The target is a DUF541 domain-containing protein from Natrialbaceae, a family of salt-loving archaea, and the sequence shown may be one domain of a longer protein. The binder is a nanobody, a single antibody domain that reaches its target mainly through three loops, CDR1, CDR2 and CDR3. The site it faces is one helix of the target, running from D25 to A40, together with a neighbouring strand segment, W47 to I49. The helix shows acidic residues (D25, E26, D33, E36, E39), one basic residue (R28) and small or greasy ones (A29, V32, A37, A40). No measured affinities support the outcomes below; they are predictions, and the structures are computed too.

Target sequence: MEFAVSRDGRALVTLHEGSDTTARDEARATFVDALEALEADGPIVEWEITHVEIHELPTAPFEPYTVELAFVATVVVEADSADRAVNAGATTIDEALAAADVGTISYTSAPTASAG

Starting nanobody: DVQLQESGGGLVQAGGSLRLSCAASGSISSFYGMGWWRQAPGKEREFVARINSYGSIDLADSVKGRFTISIDSAENTLALQMNRLKPEDTAVYYCFAYSDRKYWGQGTQVTVSS

Co-folded model of the target and the binder:
Amino acid sequence: MEFAVSRDGRALVTLHEGSDTTARDEARATFVDALEALEADGPIVEWEITHVEIHELPTAPFEPYTVELAFVATVVVEADSADRAVNAGATTIDEALAAADVGTISYTSAPTASAG
Amino acid sequence: DVQLQESGGGLVQAGGSLRLSCAASGSISSFYGMGWWRQAPGKEREFVARINSYGSIDLADSVKGRFTISIDSAENTLALQMNRLKPEDTAVYYCFAYSDRKYWGQGTQVTVSS
Repeated sequence: MEFAVSRDGRALVTLHEGSDTTARDEARATFVDALEALEADGPIVEWEITHVEIHELPTAPFEPYTVELAFVATVVVEADSADRAVNAGATTIDEALAAADVGTISYTSAPTASAG
Repeated sequence: DVQLQESGGGLVQAGGSLRLSCAASGSISSFYGMGWWRQAPGKEREFVARINSYGSIDLADSVKGRFTISIDSAENTLALQMNRLKPEDTAVYYCFAYSDRKYWGQGTQVTVSS
């Protein structure tokens, strides 16, 4: 049985260039391009960026910006139950995002599964 | 409220060409990229081509050398030029565009007869 497994997370992306007005857009574009590549060549079937904020402002000239992006990512897995789907899906999402190497990833919700 | 509409599909003999177009309701300059997926009956969807806002192009191995993707900013359209078509290219072709999320078109049928 196929399940759609979704997980909310956040990514911290470091930018060595930019300004208070461009940093959010630059981090967003970088992260979204990486998510799209994962969908094309990997297990992510759907994603959405839900929020973008500057995480840390530079304290001196030419220091990098750190930008936080909140996102949702979804995979499809084959499992015997929703509980097994949640575990398999969470692992799949974590491995895919770790492989993309686009920033520091953490997860902000328990994964959820729905029969598809 | 983004809408994508494909056109240019149809029936063509093997070895022939088709040009697909995808019109967007909003400015395509607001997207980080656009592209095409396809799905043949009874098969899983397959990535075909993508072009991002920097002009970087990614093509599936199965279509390299035969398909070309481009954006016409003046007409606000995405195009897929498909040359040397094979029966295995038969599918519904879906336009997509992405920003903070992905948007999909309705699909256009391409049928390649032997």

Numbering simply counts along each chain, so the nanobody numbers do not follow a standard antibody scheme.

In the starting model, Y32 in CDR1 lies against the target's R28, A29 and V32. In CDR2, R50 rests on E36. CDR3 does much of the work: Y98 packs against V32, E36 and W47 and hydrogen-bonds to D33; D100 forms a salt bridge with R28 and a backbone-to-backbone hydrogen bond with I49; R101 pairs with E48, and K102 with E36 and E39. Framework residues W37, R45 and F47 touch the end of the helix around E39 and A40. This design is the first current lead.

The first variant carries one mutation, Y54R, in CDR2. The modelled interface improves. In the starting design, Y54 has no lasting contact with the target; R54 forms a salt bridge with the target's E26 and a hydrogen bond to T30. The likely reason is charge: a positive side chain now has an acid to pair with. Y54R is carried forward, and this variant becomes the current lead.

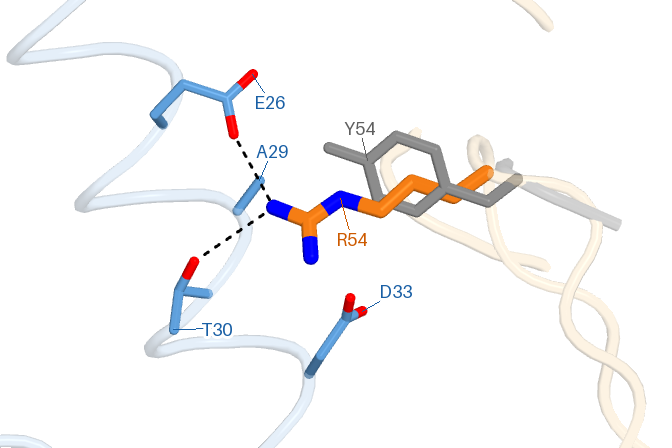
Y54R in CDR2, with the old side chain in gray, the new one in orange and the target's E26, A29, T30 and D33 in blue. Each close-up shows one of several predicted models, with close polar atoms joined by dashes; the text goes by what most predictions agree on, which may be fewer bonds.

Next come two mutations together, R54L in CDR2 and R101G in CDR3. Computed binding goes down sharply, and the lead stands. R54 had been paired with the target's E26, and R101 had been lying against E48. The model gives no trustworthy placement for the new pair, so there are no new contacts to read. Both mutations remove a positive charge that faces an acid, which probably hurts, but this variant cannot divide the loss between them.

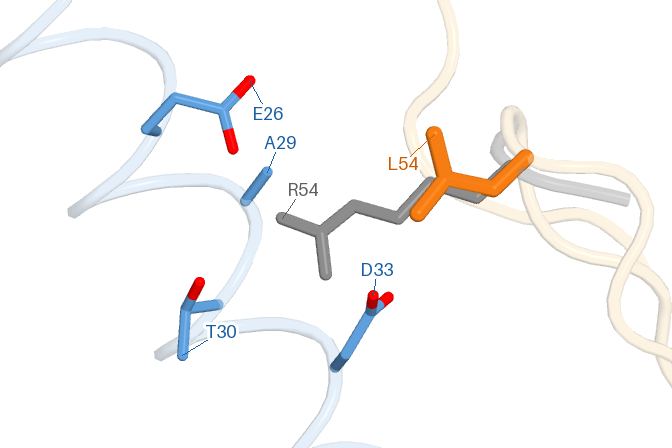
R54L laid onto the earlier design's pose, with the target's E26, A29, T30 and D33.

The next variant combines R50L and R54Y in CDR2 with D100S in CDR3. The modelled interface deteriorates badly, so the lead is unchanged. R54Y simply undoes the gain of the first variant, giving up the link to the target's E26. R50L removes a charged side chain that rests on E36, and D100S removes the partner of R28. Three charges vanish at once, a plausible cause of the collapse, though the shares of R50L and D100S stay open here.

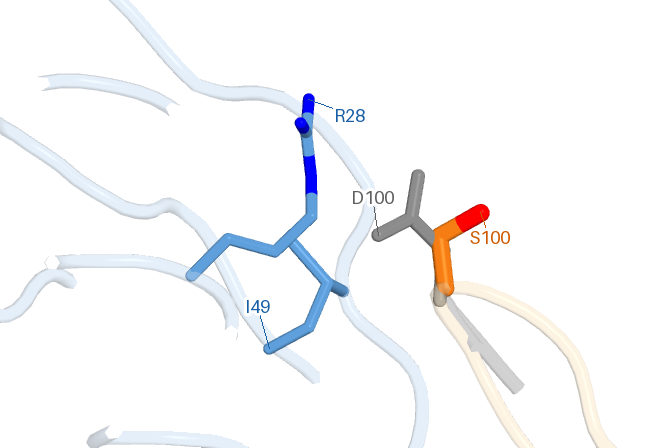
D100S laid onto the earlier design's pose, with the target's R28 and I49.

R50H and K102Y follow, one in CDR2 and one in CDR3. Computed binding falls a long way, and neither mutation is kept. In the lead, R50 packs on the target's E36, while K102 makes salt bridges with E36 and E39. Tyrosine cannot replace lysine's positive charge, so those two acids probably lose a partner. With no dependable pose for the variant, the effect of R50H cannot be separated out.

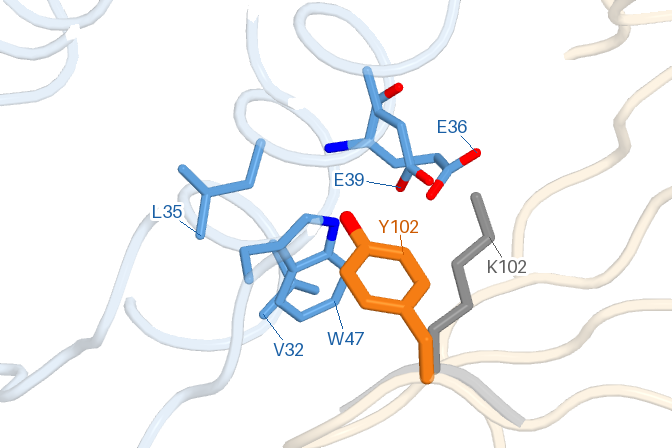
K102Y laid onto the earlier design's pose, with the target's V32, L35, E36, E39 and W47.

D100S now appears alone. The modelled interface gets worse, and D100 stays in the lead. This time the pose can be read: S100 keeps the backbone-to-backbone hydrogen bond with the target's I49, but the salt bridge with R28 and the packing on I49 are gone. Since the backbone contact survives, the loss most likely comes from the side chain, where serine has no charge to offer R28.

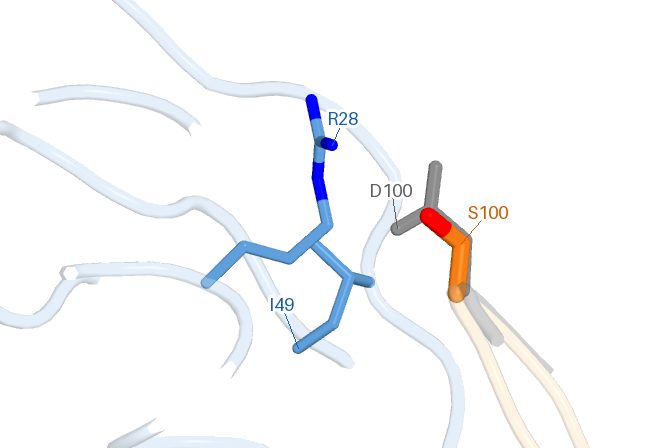
D100S in CDR3, with the target's R28 and I49.

Another pair is Y32R in CDR1 with Y98E in CDR3. Computed binding drops steeply, leaving the lead as it was. Y32 had been lying on the target's R28, A29 and V32, and Y98 on V32, E36 and W47 with a hydrogen bond to D33. A glutamate at 98 would bring a negative charge towards D33 and E36, which probably repel it. The model has no reliable placement, however, and the two mutations are not separated.

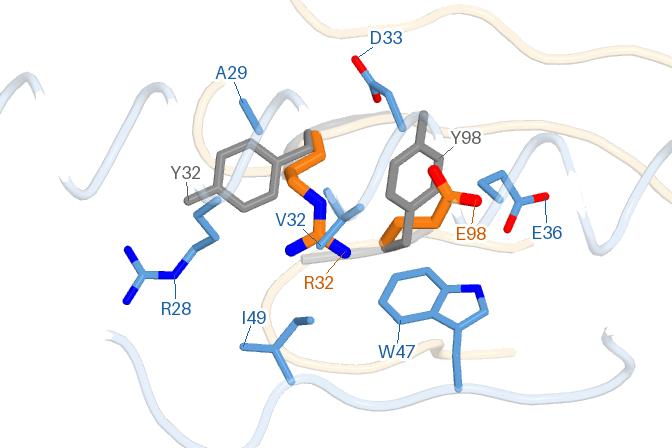
Y98E and Y32R laid onto the earlier design's pose, with the target's R28, A29, V32, D33, E36, W47 and I49.

Y32E is then paired with R101L. The modelled interface is much poorer, and the lead holds. Y32E swaps an aromatic ring that packs along the target's helix for an acid, in a neighbourhood that includes D25 and D33 as well as the basic R28. R101L replaces a positive side chain beside E48 with a neutral one. Lost charge complementarity is a reasonable guess for the pair as a whole, but the uncertain pose supports nothing finer.

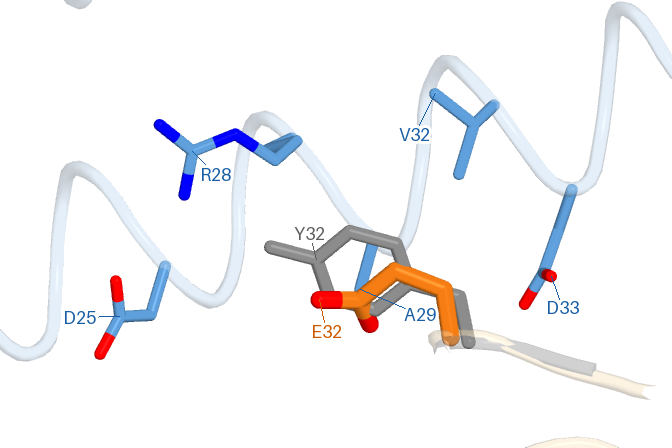
Y32E in CDR1, with the target's D25, R28, A29, V32 and D33.

A single CDR2 mutation, N52L, comes next. Computed binding goes down, so N52 remains. In the lead, N52 hydrogen-bonds to the target's D33. Leucine's side chain is nonpolar and cannot form such a bond, which probably accounts for the loss. No settled contact is modelled for L52.

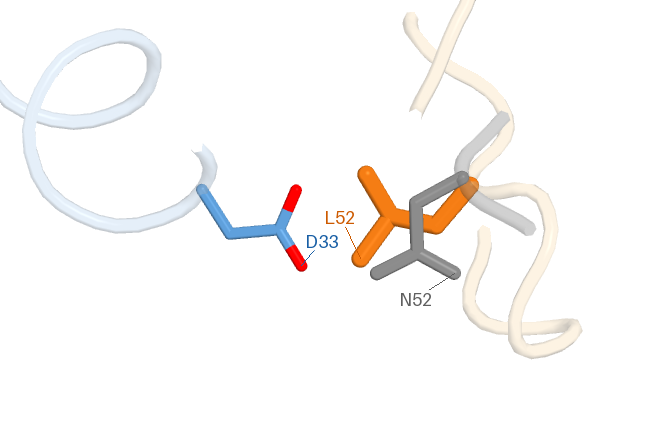
N52L in CDR2, with the target's D33.

R101S tests CDR3 position 101 by itself. The modelled interface deteriorates, and R101 is retained. The contacts hardly show why: S101 still packs on the target's E48, as R101 did, and K102 even gains packing on E36. One possibility is that a positive charge near the acidic E48 helps without appearing as a listed salt bridge in the lead.

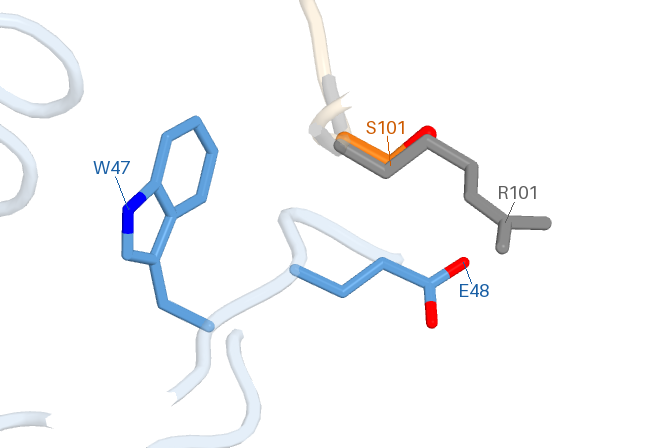
R101S in CDR3, with the target's W47 and E48.

Y98F is a very small mutation, removing only the hydroxyl group from the tyrosine. Computed binding goes down even so, and Y98 stays. F98 keeps all the packing on the target's V32, E36 and W47; only the hydrogen bond to D33 disappears. That makes the lost polar contact the likeliest explanation, with the aromatic ring not enough by itself.

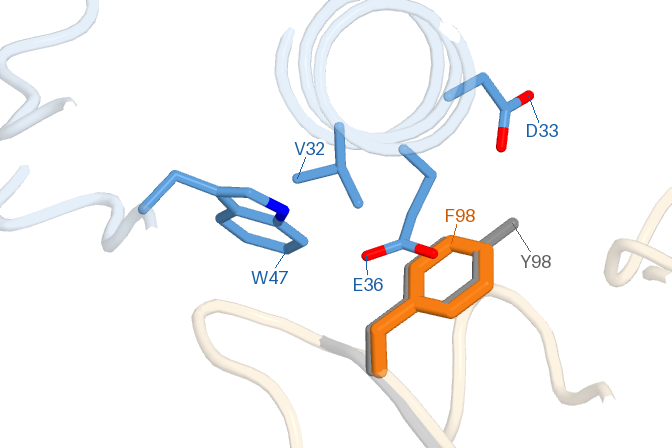
Y98F in CDR3, with the target's V32, D33, E36 and W47.

Three mutations arrive together: R54M in CDR2, and Y98W and D100E in CDR3. The modelled interface worsens greatly, and none is adopted. R54M gives up the charge that pairs with the target's E26, a probable cost. Y98W keeps an aromatic ring but changes its size and shape, while D100E keeps the negative charge on a longer side chain. Without a confident pose, it is unclear whether either of those two does harm.

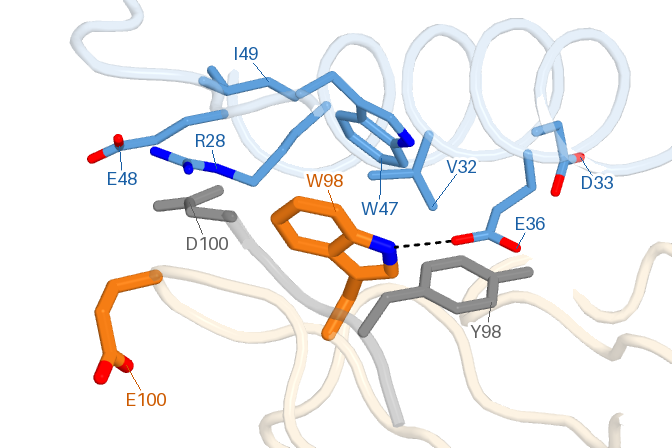
Y98W and D100E in CDR3, with the target's R28, V32, D33, E36, W47, E48 and I49.

The following variant joins Y32D, N52H and R101L, one mutation in each CDR. Computed binding plunges, and the lead is untouched. Y32D replaces a packed aromatic ring with a small acid near the target's D25 and D33. N52H alters the residue that hydrogen-bonds to D33, and R101L again takes the positive charge away from E48. The new acid is a likely problem, but the model cannot place this variant securely, and the three effects remain tangled.

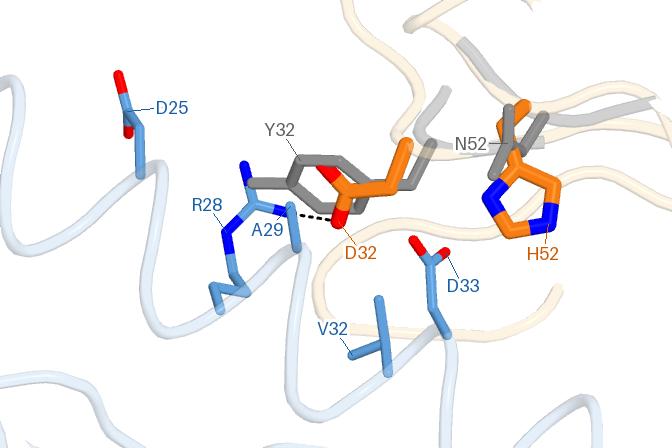
Y32D and N52H, with the target's D25, R28, A29, V32 and D33.

Y32R returns, now beside K102R. The modelled interface deteriorates, so both mutations are dropped. On paper the contacts look generous. R32 still packs on the target's A29 and V32 and gains a salt bridge with D33; R102 keeps its salt bridges with E36 and E39, adds packing on E39 and reaches the backbone of V45 with a hydrogen bond. Against that, N52 loses its hydrogen bond to D33. This may be part of the cost, but the contacts do not settle the matter.

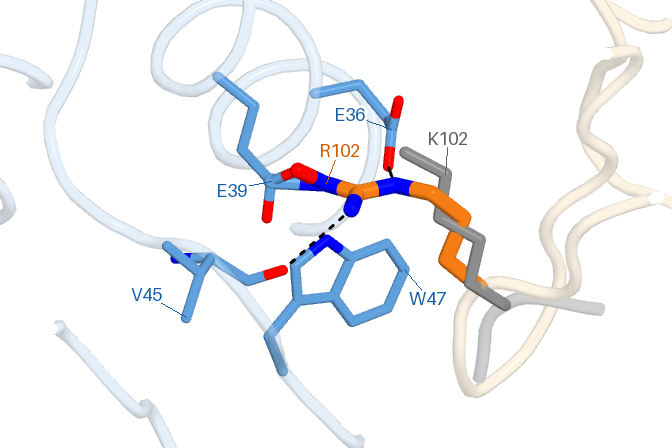
K102R in CDR3, with the target's E36, E39, V45 and W47.

Y32W, R54N and D100E are made together, one in each CDR. Computed binding is far lower, and the lead continues. Y32W enlarges the aromatic side chain that lies on the target's helix, and D100E lengthens the acid that pairs with R28. R54N removes the positive charge opposite E26, which is the clearest likely loss. With no firm pose, the other two mutations cannot be judged.

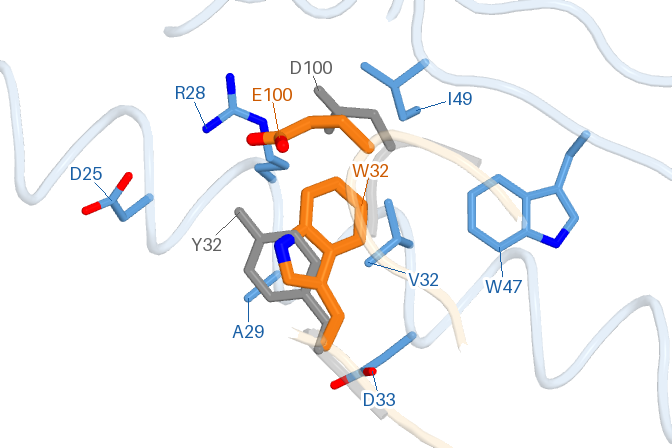
Y32W and D100E laid onto the earlier design's pose, with the target's D25, R28, A29, V32, D33, W47 and I49.

Two CDR2 mutations come next, N52R and D58N. The modelled interface improves by a large margin. Where N52 made one hydrogen bond to the target's D33, R52 packs on D33, hydrogen-bonds to its backbone and forms salt bridges with D33 and E36. R54 also gains packing on A29 and a salt bridge with D33, while K102 loses its salt bridge with E36. Position 58 has no lasting contact before or after. More positive charge facing acids probably helps, but the share owed to D58N, which removes a negative charge from the binder, is unknown. Both mutations are carried forward in the new current lead.

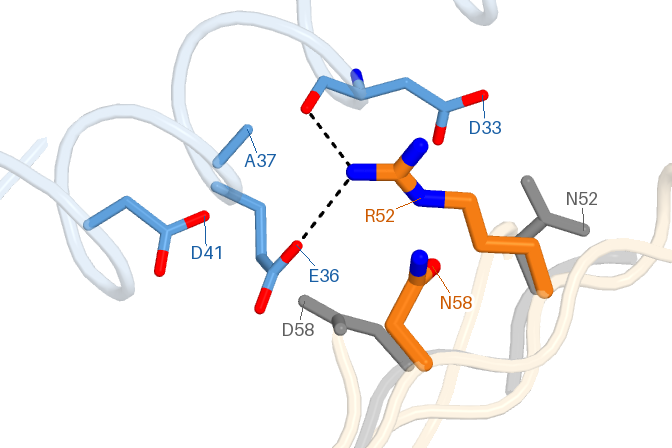
N52R and D58N in CDR2, with the target's D33, E36, A37 and D41.

Y98R is then tried alone on this lead. Computed binding goes down heavily, and Y98 is kept. R98 itself looks well placed: it still packs on the target's V32, E36 and W47, and adds salt bridges with E36 and E39 and a hydrogen bond to the backbone of W47. The damage shows elsewhere. R52 loses its salt bridge with E36 and its hydrogen bond to the backbone of D33, R54 loses its hydrogen bond to T30, and the binder's E44 comes near the target's E2, a like charge. Perhaps R98 and R52, both positive, compete for E36.

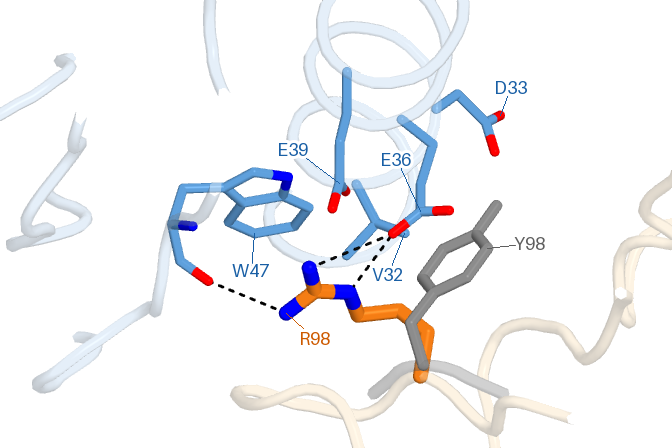
Y98R in CDR3, with the target's V32, D33, E36, E39 and W47.

Y98R comes back with two companions, R52N in CDR2 and S99T in CDR3. Computed binding goes up, and all three mutations are carried forward, with N58 still in place. N52 again hydrogen-bonds to the target's D33. R98 packs on V32 and W47, and keeps its salt bridges with E36 and E39 and its hydrogen bond to the backbone of W47. K102 regains its salt bridge with E36, Y32 gains a hydrogen bond to D25, and D100 now packs on R28. There are costs: R50 loses a salt bridge with E36, F96 its packing there, and R54 its packing on A29. T99 only grazes V32, much as S99 grazed V32 and W47. Relieving the crowding of positive charge around E36 is a plausible reason that R98 now fits, though R52N and S99T are not tested apart.

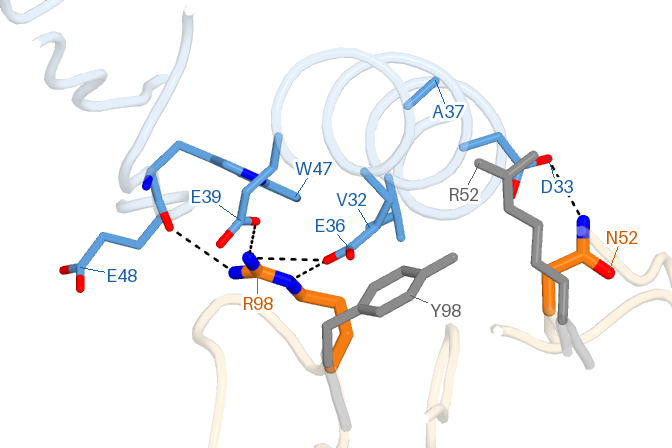
Y98R and R52N, with the target's V32, D33, E36, A37, E39, W47 and E48.

This variant is the best design overall, with computed binding far above that of the start. It differs from the starting nanobody by Y54R, D58N, Y98R and S99T; position 52 has returned to its original asparagine.

Best design: DVQLQESGGGLVQAGGSLRLSCAASGSISSFYGMGWWRQAPGKEREFVARINSRGSINLADSVKGRFTISIDSAENTLALQMNRLKPEDTAVYYCFARTDRKYWGQGTQVTVSS

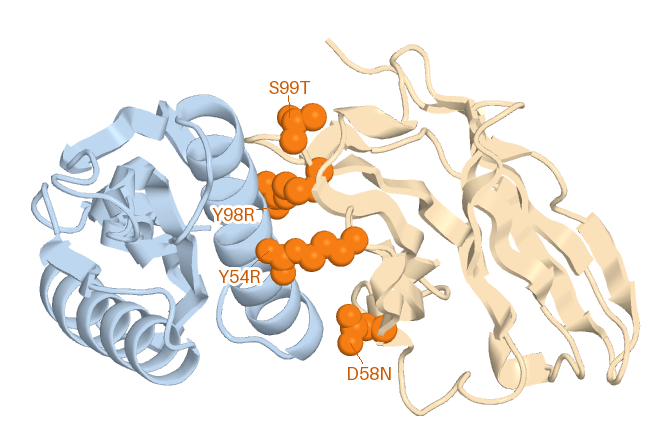
The whole complex, with the target in pale blue, the binder in pale orange and the side chains that differ from the start as orange spheres.

What does this target want from a binder? The predictions favor positive side chains set against its acidic helix, each with an acid of its own. In the binder, R54 is the clearest case, pairing with the target's E26 and D33. K102 spans E36 and E39, and its replacements failed only in company, so lysine is the safe choice rather than a proven need. R50, resting on E36 and A37, carries the same caution. R101 is favored near E48, since serine there costs computed binding.

Positions 52 and 98 are best chosen together. Arginine at 52 fares well beside Y98, and arginine at 98 fares well beside N52, but the two arginines together do poorly. If 98 stays aromatic, tyrosine is preferred to phenylalanine; if 52 is not arginine, it should still be able to hydrogen-bond to D33, as leucine cannot.

One position calls for the opposite charge: D100, which meets the target's only basic residue in the site, R28. Serine is worse there, and glutamate is unproven. Y32 suits the helix surface around R28, A29 and V32, and every variant that replaces it does worse, though always alongside other mutations. The framework residues W37 and F47 add packing near A40 and were never varied. D58N and S99T belong to the best design, but their own value is unknown.

The things to avoid, as far as these predictions go, are greasy or neutral side chains where a charge or hydrogen bond is in use, new acids facing the helix's own acids, and several positive side chains crowding one glutamate. A longer list of contacts is not a guarantee either: some variants gain contacts and still score lower in the computation.